# Fitting a nanobody to a Lactobacillus metallo-endopeptidase

A binding site that mixes nonpolar and polar side chains poses a chemical problem: a partner must cover the first kind without stranding the second away from water or hydrogen bonds. The site studied here, on an ImmA/IrrE family metallo-endopeptidase from Lactobacillus, spread both kinds across helices and adjoining loops. All structures and changes in binding below are computed predictions, not measurements.

Target sequence: MYDDIIAYELNFALDHGIGCLMDKNLPSDAPSVGYAGKFPMVHINTNWHEKDELPFIIAHEIGHVLLENGIYYHLAFLGKQRGEATANAFAIQLLLRYCQDNDLYFDTYYNFAECFKIPKNQYYLFESIA

Starting nanobody: EVQLQASGGGFVQPGGSLRLSCAASGATDNFYLMGWFRQAPGKEREFVSAITSGSIVLHYYADSVKGRFTISRDNSKNTVYLQMNSLRAEDTATYYCAWRRFLTSRPGDIYWGQGTQVTVSS

Residues are numbered sequentially along each chain, not by an antibody scheme. At the start, binder residues L33, F37, F47, A50, A98 and R100 surrounded target F77. The binder's CDR2 loop lay against target L96, L125 and F126, while CDR1 and CDR3 met the helix bearing target Q93 and R97. Each trial edited the working design, meaning the best so far, and was compared with it.

## 1. N30S and L103Y

In CDR1, N30 only grazed target Q100. In CDR3, L103 rested against target Y73, H74, F90, Q93, L94 and R97. With serine and tyrosine in their places, predicted binding was stronger, and this became the working design.

S30 formed a hydrogen bond with target D101, a natural pairing of hydroxyl and carboxylate. Y103 reached a different patch, target F12 and H16, while binder F102 took over target F90 and L94 and binder F31 gained target Q93. The neighboring CDR3 rings probably covered more nonpolar surface this way, although neither edit was tested alone.

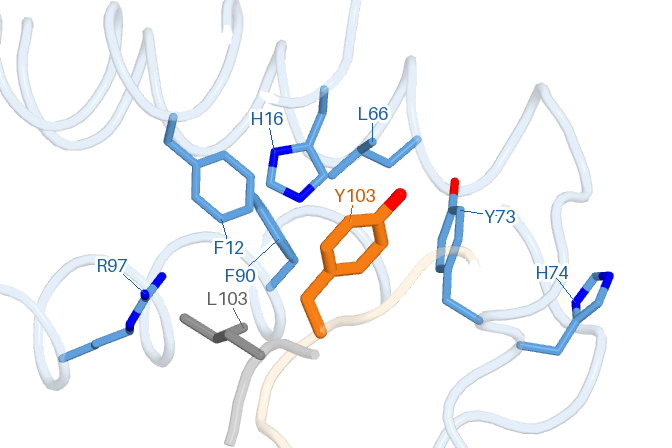
L103Y near target F12, H16, F90 and R97, with the old side chain gray, the new one orange and target residues blue. Dashes in these pictures mark polar contacts in a single prediction; a bond that most other predictions lack is treated as absent in the text.

## 2. L33M, S55R and T104P

L33 in CDR1 touched target F77, S55 in CDR2 had no steady partner, and T104 in CDR3 brushed target Y72. The variant scored far below the working design and could not be placed reliably on the target. The old contacts did not explain so large a loss.

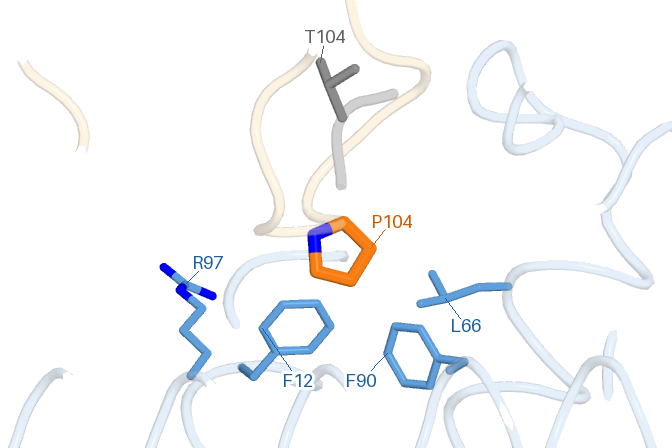
T104P, overlaid on the earlier pose, with target F12, L66, F90 and R97.

## 3. S55R and L58F

Both edits fell in CDR2, where S55 lacked a lasting contact and L58 sat among target I92, L96, L125 and F126. The pair was computed to be highly unfavorable, leaving the binding geometry uncertain. A rigid phenyl ring may have fitted poorly in the leucine's space, though the arginine could have contributed.

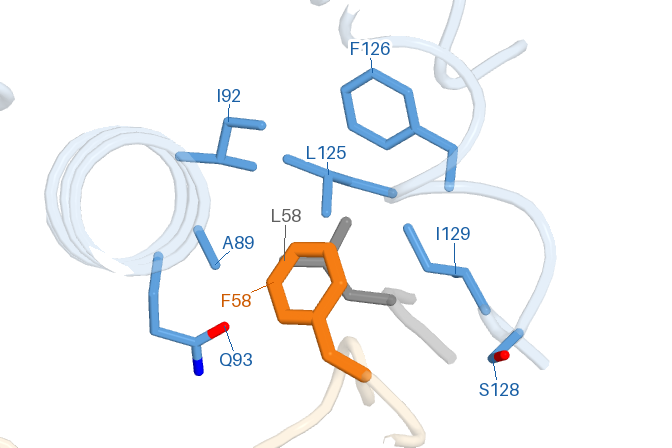
L58F among target I92, Q93, L125 and F126.

## 4. V57A and F102R

V57 in CDR2 skimmed target L125 and F126, while F102 in CDR3 lay across target F90, Q93, L94 and R97. Predicted binding was much weaker, and no dependable complex emerged. Arginine would put a positive charge on a largely nonpolar patch beside target R97, a plausible cause.

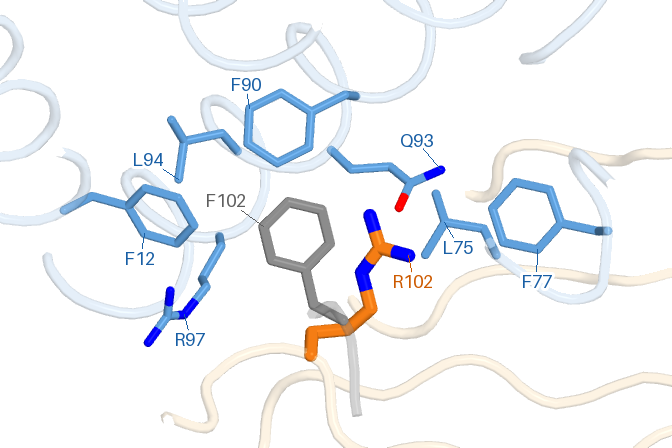
F102R, overlaid on the earlier pose, with target F90, L94 and R97.

## 5. F31W, F102R and T104S

F31 in CDR1 leaned on target Q93, L96 and R97. Binder F102 covered the adjacent target F90 and L94, and T104 lightly met target Y72. This combination scored far below the working design, with no settled placement. Charge at binder position 102 was again suspect, but the bulk of tryptophan may also have mattered.

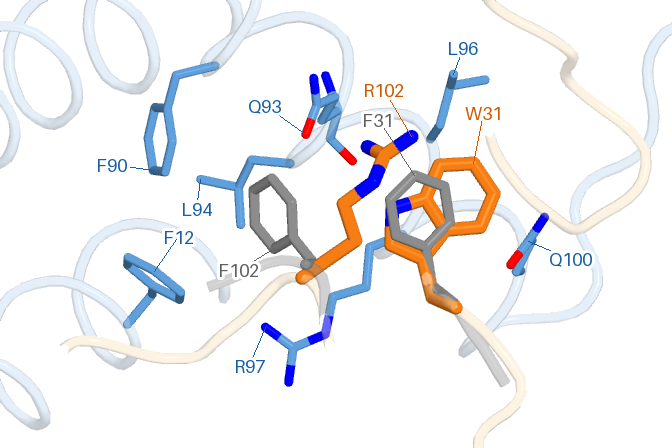
F31W and F102R, overlaid on the earlier pose, with target F90, Q93, L96 and R97.

## 6. S55R, Y103L and T104P

Of these binder residues, only Y103 was firmly engaged, against target F12 and H16. S55 had no regular partner, and T104 grazed target Y72. Predicted binding fell sharply, and the nanobody's position became uncertain. Losing the tyrosine ring probably played a part, although the starting design had formed an interface with leucine there.

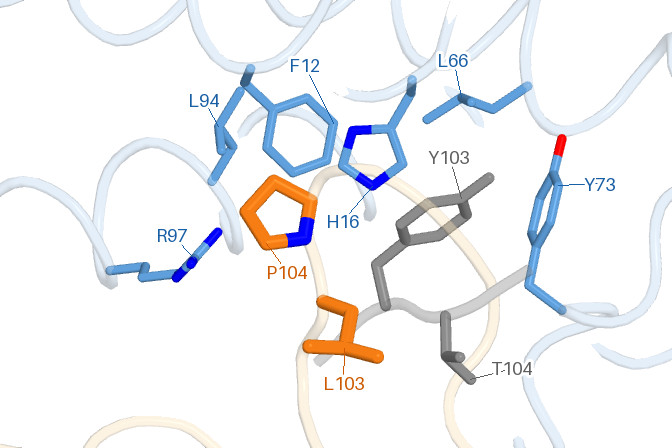
T104P and Y103L, overlaid on the earlier pose, with target F12, H16 and Y73.

## 7. L33M, S55R and R101P

Binder L33 bordered target F77, whereas neither S55 in CDR2 nor R101 in CDR3 held a steady contact. The edits were computed to be favorable, and all three entered the working design.

M33 kept the contact with target F77, and R55 lay against target Y105. P101 had no steady partner either, but binder T52 gained target Q93 and binder P107 gained target Y73. L33M and S55R had fared badly alongside T104P in trial 2, which suggests that the CDR3 edit mattered. Proline at 101 may have steadied a useful loop shape, or removed an unhelpful charge.

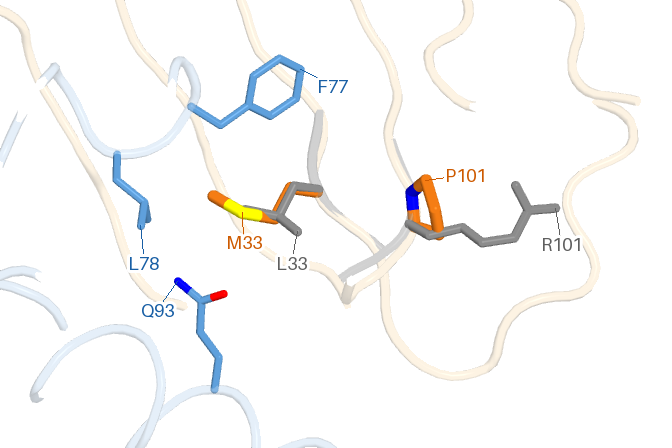
L33M and R101P with target F77, L78 and Q93.

## 8. Y103L, T104P and S105V

In CDR3, Y103 now contacted target F12, H16, L66 and I71, while T104 and S105 brushed the target loop around I71 and Y73. The variant scored below the working design.

The nanobody shifted. L103 moved onto target F90, Q93 and L94 and made a backbone hydrogen bond to target R97, while P104 and V105 made only glancing contacts. Binder V57 gained a backbone hydrogen bond with target E127, but binder H59 lost a hydrogen bond to target L125. The gains apparently did not repay leaving the tyrosine's patch.

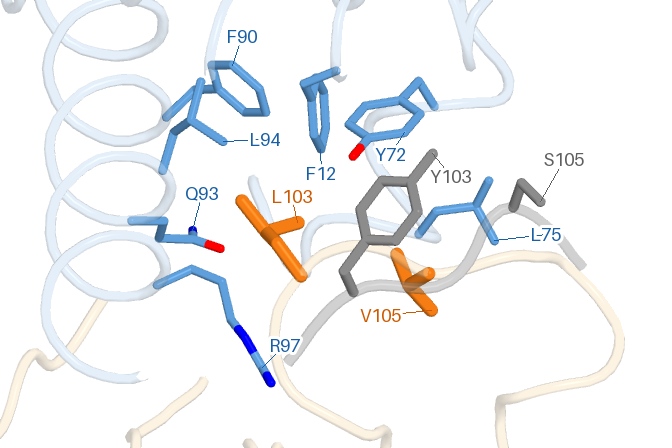
Y103L and S105V, with the old binder overlaid on the new pose, near target F12, Y72, F90 and L94.

## 9. Y103L and T104P

Binder Y103, on the target's F12 patch, and T104, at the edge of target H74, were changed with S105 retained. Predicted binding was far weaker than for the working design.

L103 met target L94 and R97. P104 touched target Y73 and made a backbone hydrogen bond to target H74, and binder D29 formed a salt bridge with target R97. New polar contacts again seemed a poor exchange for the aromatic packing. Trial 8 differed only by S105V, so valine appeared to soften the loss.

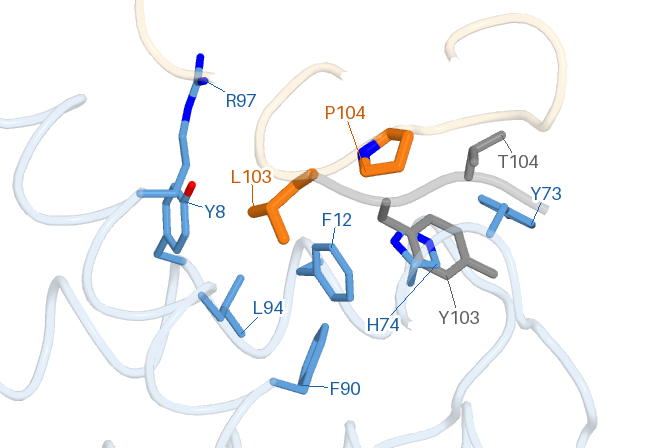
Y103L and T104P with target F12, Y73, H74, L94 and R97.

## 10. F31Y, Y103N and P107R

Binder F31 rested on target Q93, L96 and R97, Y103 on the target's F12 patch, and P107 of CDR3 on target Y73. The set was computed to be strongly unfavorable and gave no trustworthy arrangement. Small, polar asparagine was unlikely to replace the tyrosine ring, though all three edits disturbed contact positions.

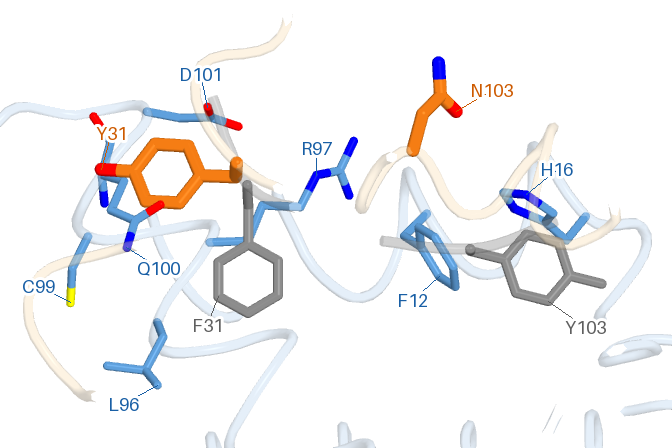
F31Y and Y103N, overlaid on the earlier pose, with target F12, H16, L96 and R97.

## 11. S30P, R55G and F102H

Binder S30 was hydrogen-bonded to target D101, R55 touched target Y105, and F102 spanned target F12, F90, Q93, L94 and R97. Predicted binding weakened greatly, and the complex was poorly defined. Proline lacks the hydroxyl, glycine has no side chain, and histidine is more polar than phenylalanine, so any of them could have been responsible.

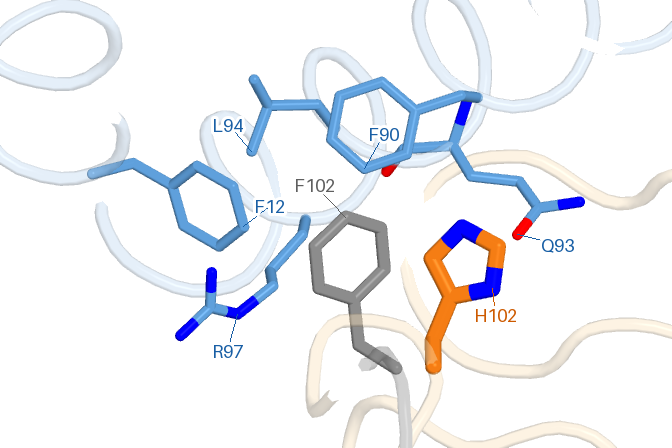
F102H, overlaid on the earlier pose, with target F12, F90 and L94.

## 12. F31L, A50S and L58E

Binder F31 lay by target L96 and R97. In CDR2, A50 adjoined target F77, and L58 filled the hollow formed by target I92, L96, L125 and F126. The result scored far below the working design, without a reliable orientation. Burying glutamate among hydrocarbon side chains was a likely penalty, though it was not isolated.

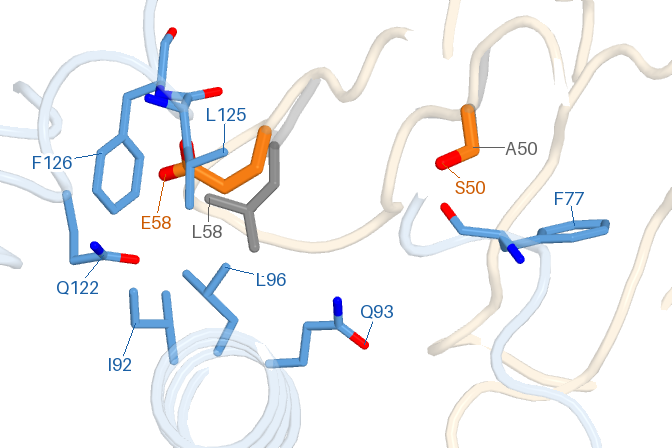
L58E and A50S, overlaid on the earlier pose, with target F77, I92, L125 and F126.

## 13. R100Y and T104P

In CDR3, R100 lay against target F77, and T104 skimmed target I71, Y73 and H74. Predicted binding was essentially unchanged, and the working design was kept.

Y100 only grazed target H74 and F77, P104 settled against target H74, and binder S30 gained a hydrogen bond to target Q100. Small gains and losses may have cancelled. Proline at 104 was tolerated here, so it could not simply be blamed for the earlier losses.

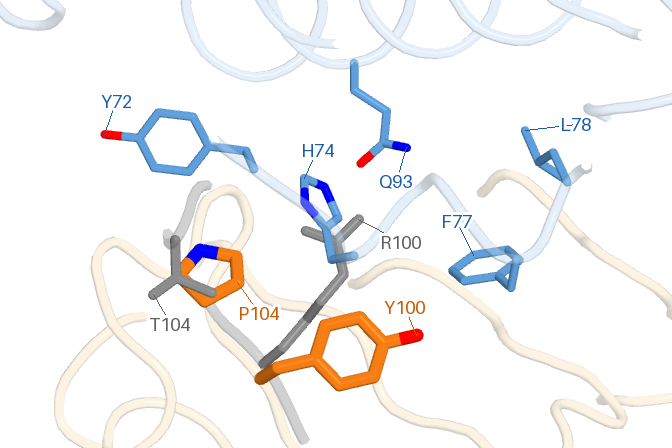
R100Y and T104P with target Y72, H74 and F77.

## 14. I56S, L58K and R100H

I56 in CDR2 nestled against target L96, Y109, F112 and F126, beside binder L58 in its hollow. Binder R100 flanked target F77. The edits were computed to be very unfavorable, and no clear binding mode remained. Serine and lysine probably stripped CDR2 of the nonpolar face that matched this surface.

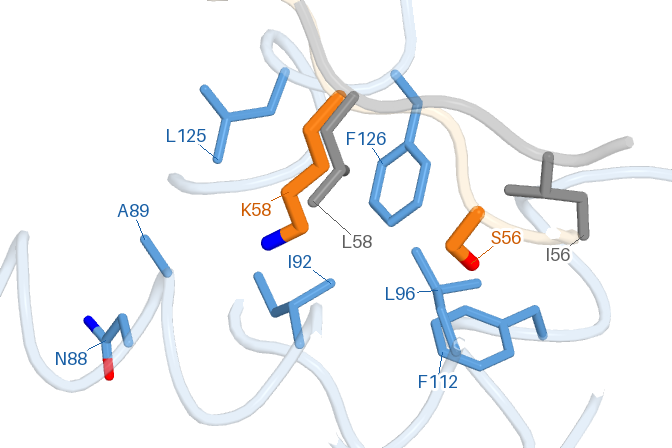
I56S and L58K, overlaid on the earlier pose, with target I92, L96, F112 and F126.

## 15. F31L, A50V and L58I

Binder F31 and L58 both touched target L96, and A50 sat against target F77. Predicted binding was much weaker, with the placement left in doubt. Every replacement was hydrophobic, which suggests that shape mattered too: leucine lacks a flat ring, and valine and isoleucine branch close to the backbone.

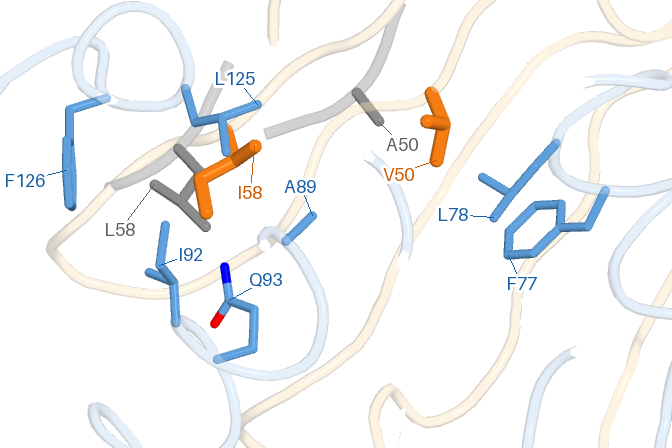
L58I and A50V with target F77, I92, L125 and F126.

## 16. F31R, T52I and R100Y

Binder F31 covered target Q93, L96 and R97, T52 in CDR2 touched target Q93, and R100 met target F77. The variant scored far below the working design, and its contacts could not be assigned. Since R100Y had been tolerated in trial 13, likelier causes were repulsion between R31 and target R97 or crowding by I52.

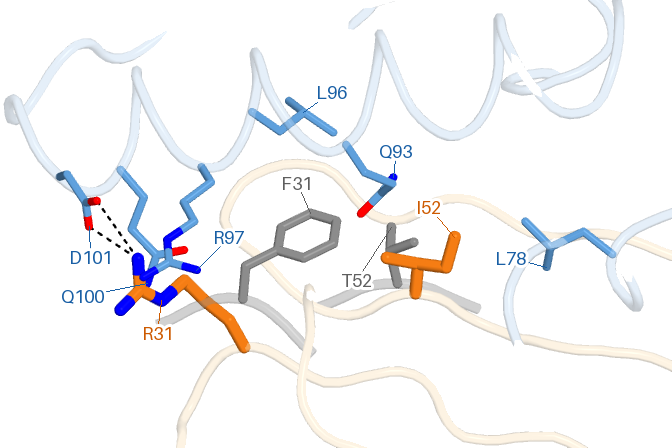
F31R and T52I with target Q93, L96 and R97.

## 17. L58S and F102L

Binder L58 occupied the hollow by target L125 and F126, and F102 covered the patch around target F90 and L94. Predicted binding dropped steeply, with no convincing fit to the target. Both edits shrank well-packed side chains and presumably left nonpolar surface uncovered.

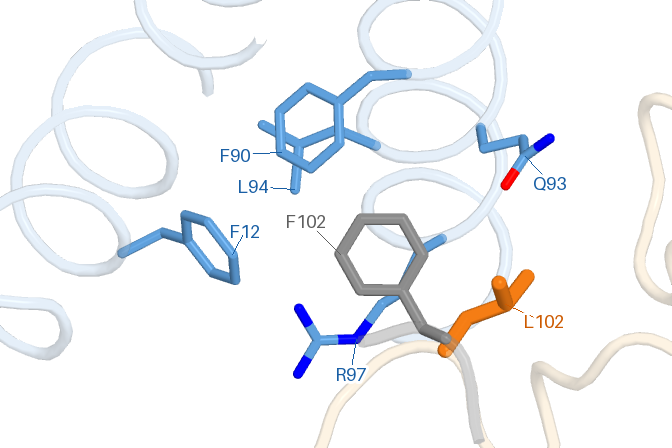
F102L, overlaid on the earlier pose, with target F12, F90 and L94.

## 18. S30N and F31R

In CDR1, S30 was hydrogen-bonded to target D101, and F31 lay on target Q93, L96 and R97. The pair was computed to be highly unfavorable, leaving the interface unresolved. Asparagine had been accommodated at the start, so arginine beside target R97 was the stronger suspect, perhaps compounded by losing the serine's bond.

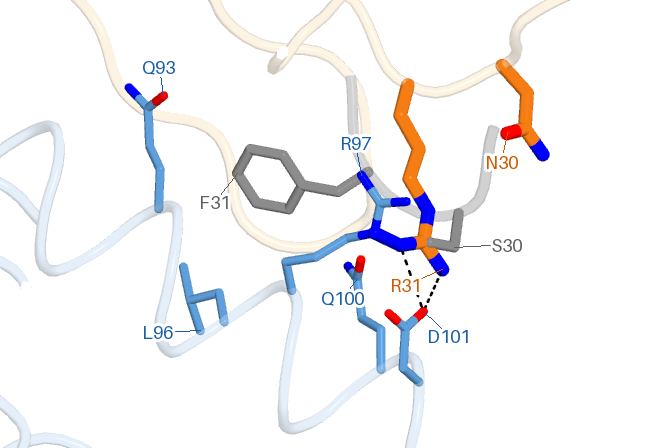
F31R and S30N with target L96, R97 and D101.

## What this target wants from a binder

The best design came from trial 7 and carried N30S, L33M, S55R, R101P and L103Y. Its predicted binding was far stronger than that of the starting nanobody, and its interface was modelled with confidence.

Final sequence: EVQLQASGGGFVQPGGSLRLSCAASGATDSFYMMGWFRQAPGKEREFVSAITSGRIVLHYYADSVKGRFTISRDNSKNTVYLQMNSLRAEDTATYYCAWRPFYTSRPGDIYWGQGTQVTVSS

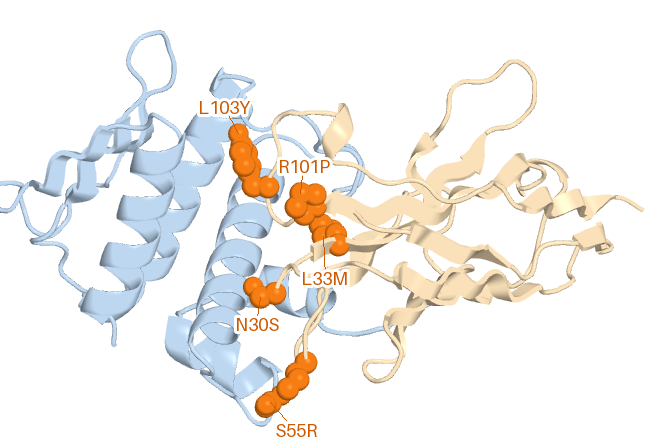
The final complex, with the target pale blue, the binder pale orange and side chains that differ from the start as orange spheres.

The predictions favor aromatic rings at three binder positions: F31 against target L96 and R97, F102 over target F90 and L94, and Y103 on target F12, H16, L66 and I71. They also favor aliphatic I56 and L58 on the nonpolar surface around target L96 and F126. Target F77 is enclosed by binder M33, F37, F47 and R100, together with the small A50 and A98.

Hydrogen bonds supplement this packing, from binder S30 to target D101, H59 to the backbone of target L125, and Y60 to target Q93. Binder M33, R55 and P101 are supported only as a set, while positions 100 and 104 tolerated a joint change.

The predictions argue against charged or small polar residues at binder positions 31, 56, 58, 102 and 103, and against trading their rings or branching for other hydrophobic shapes. Because every trial combined edits, these preferences remain inferences from recurring patterns.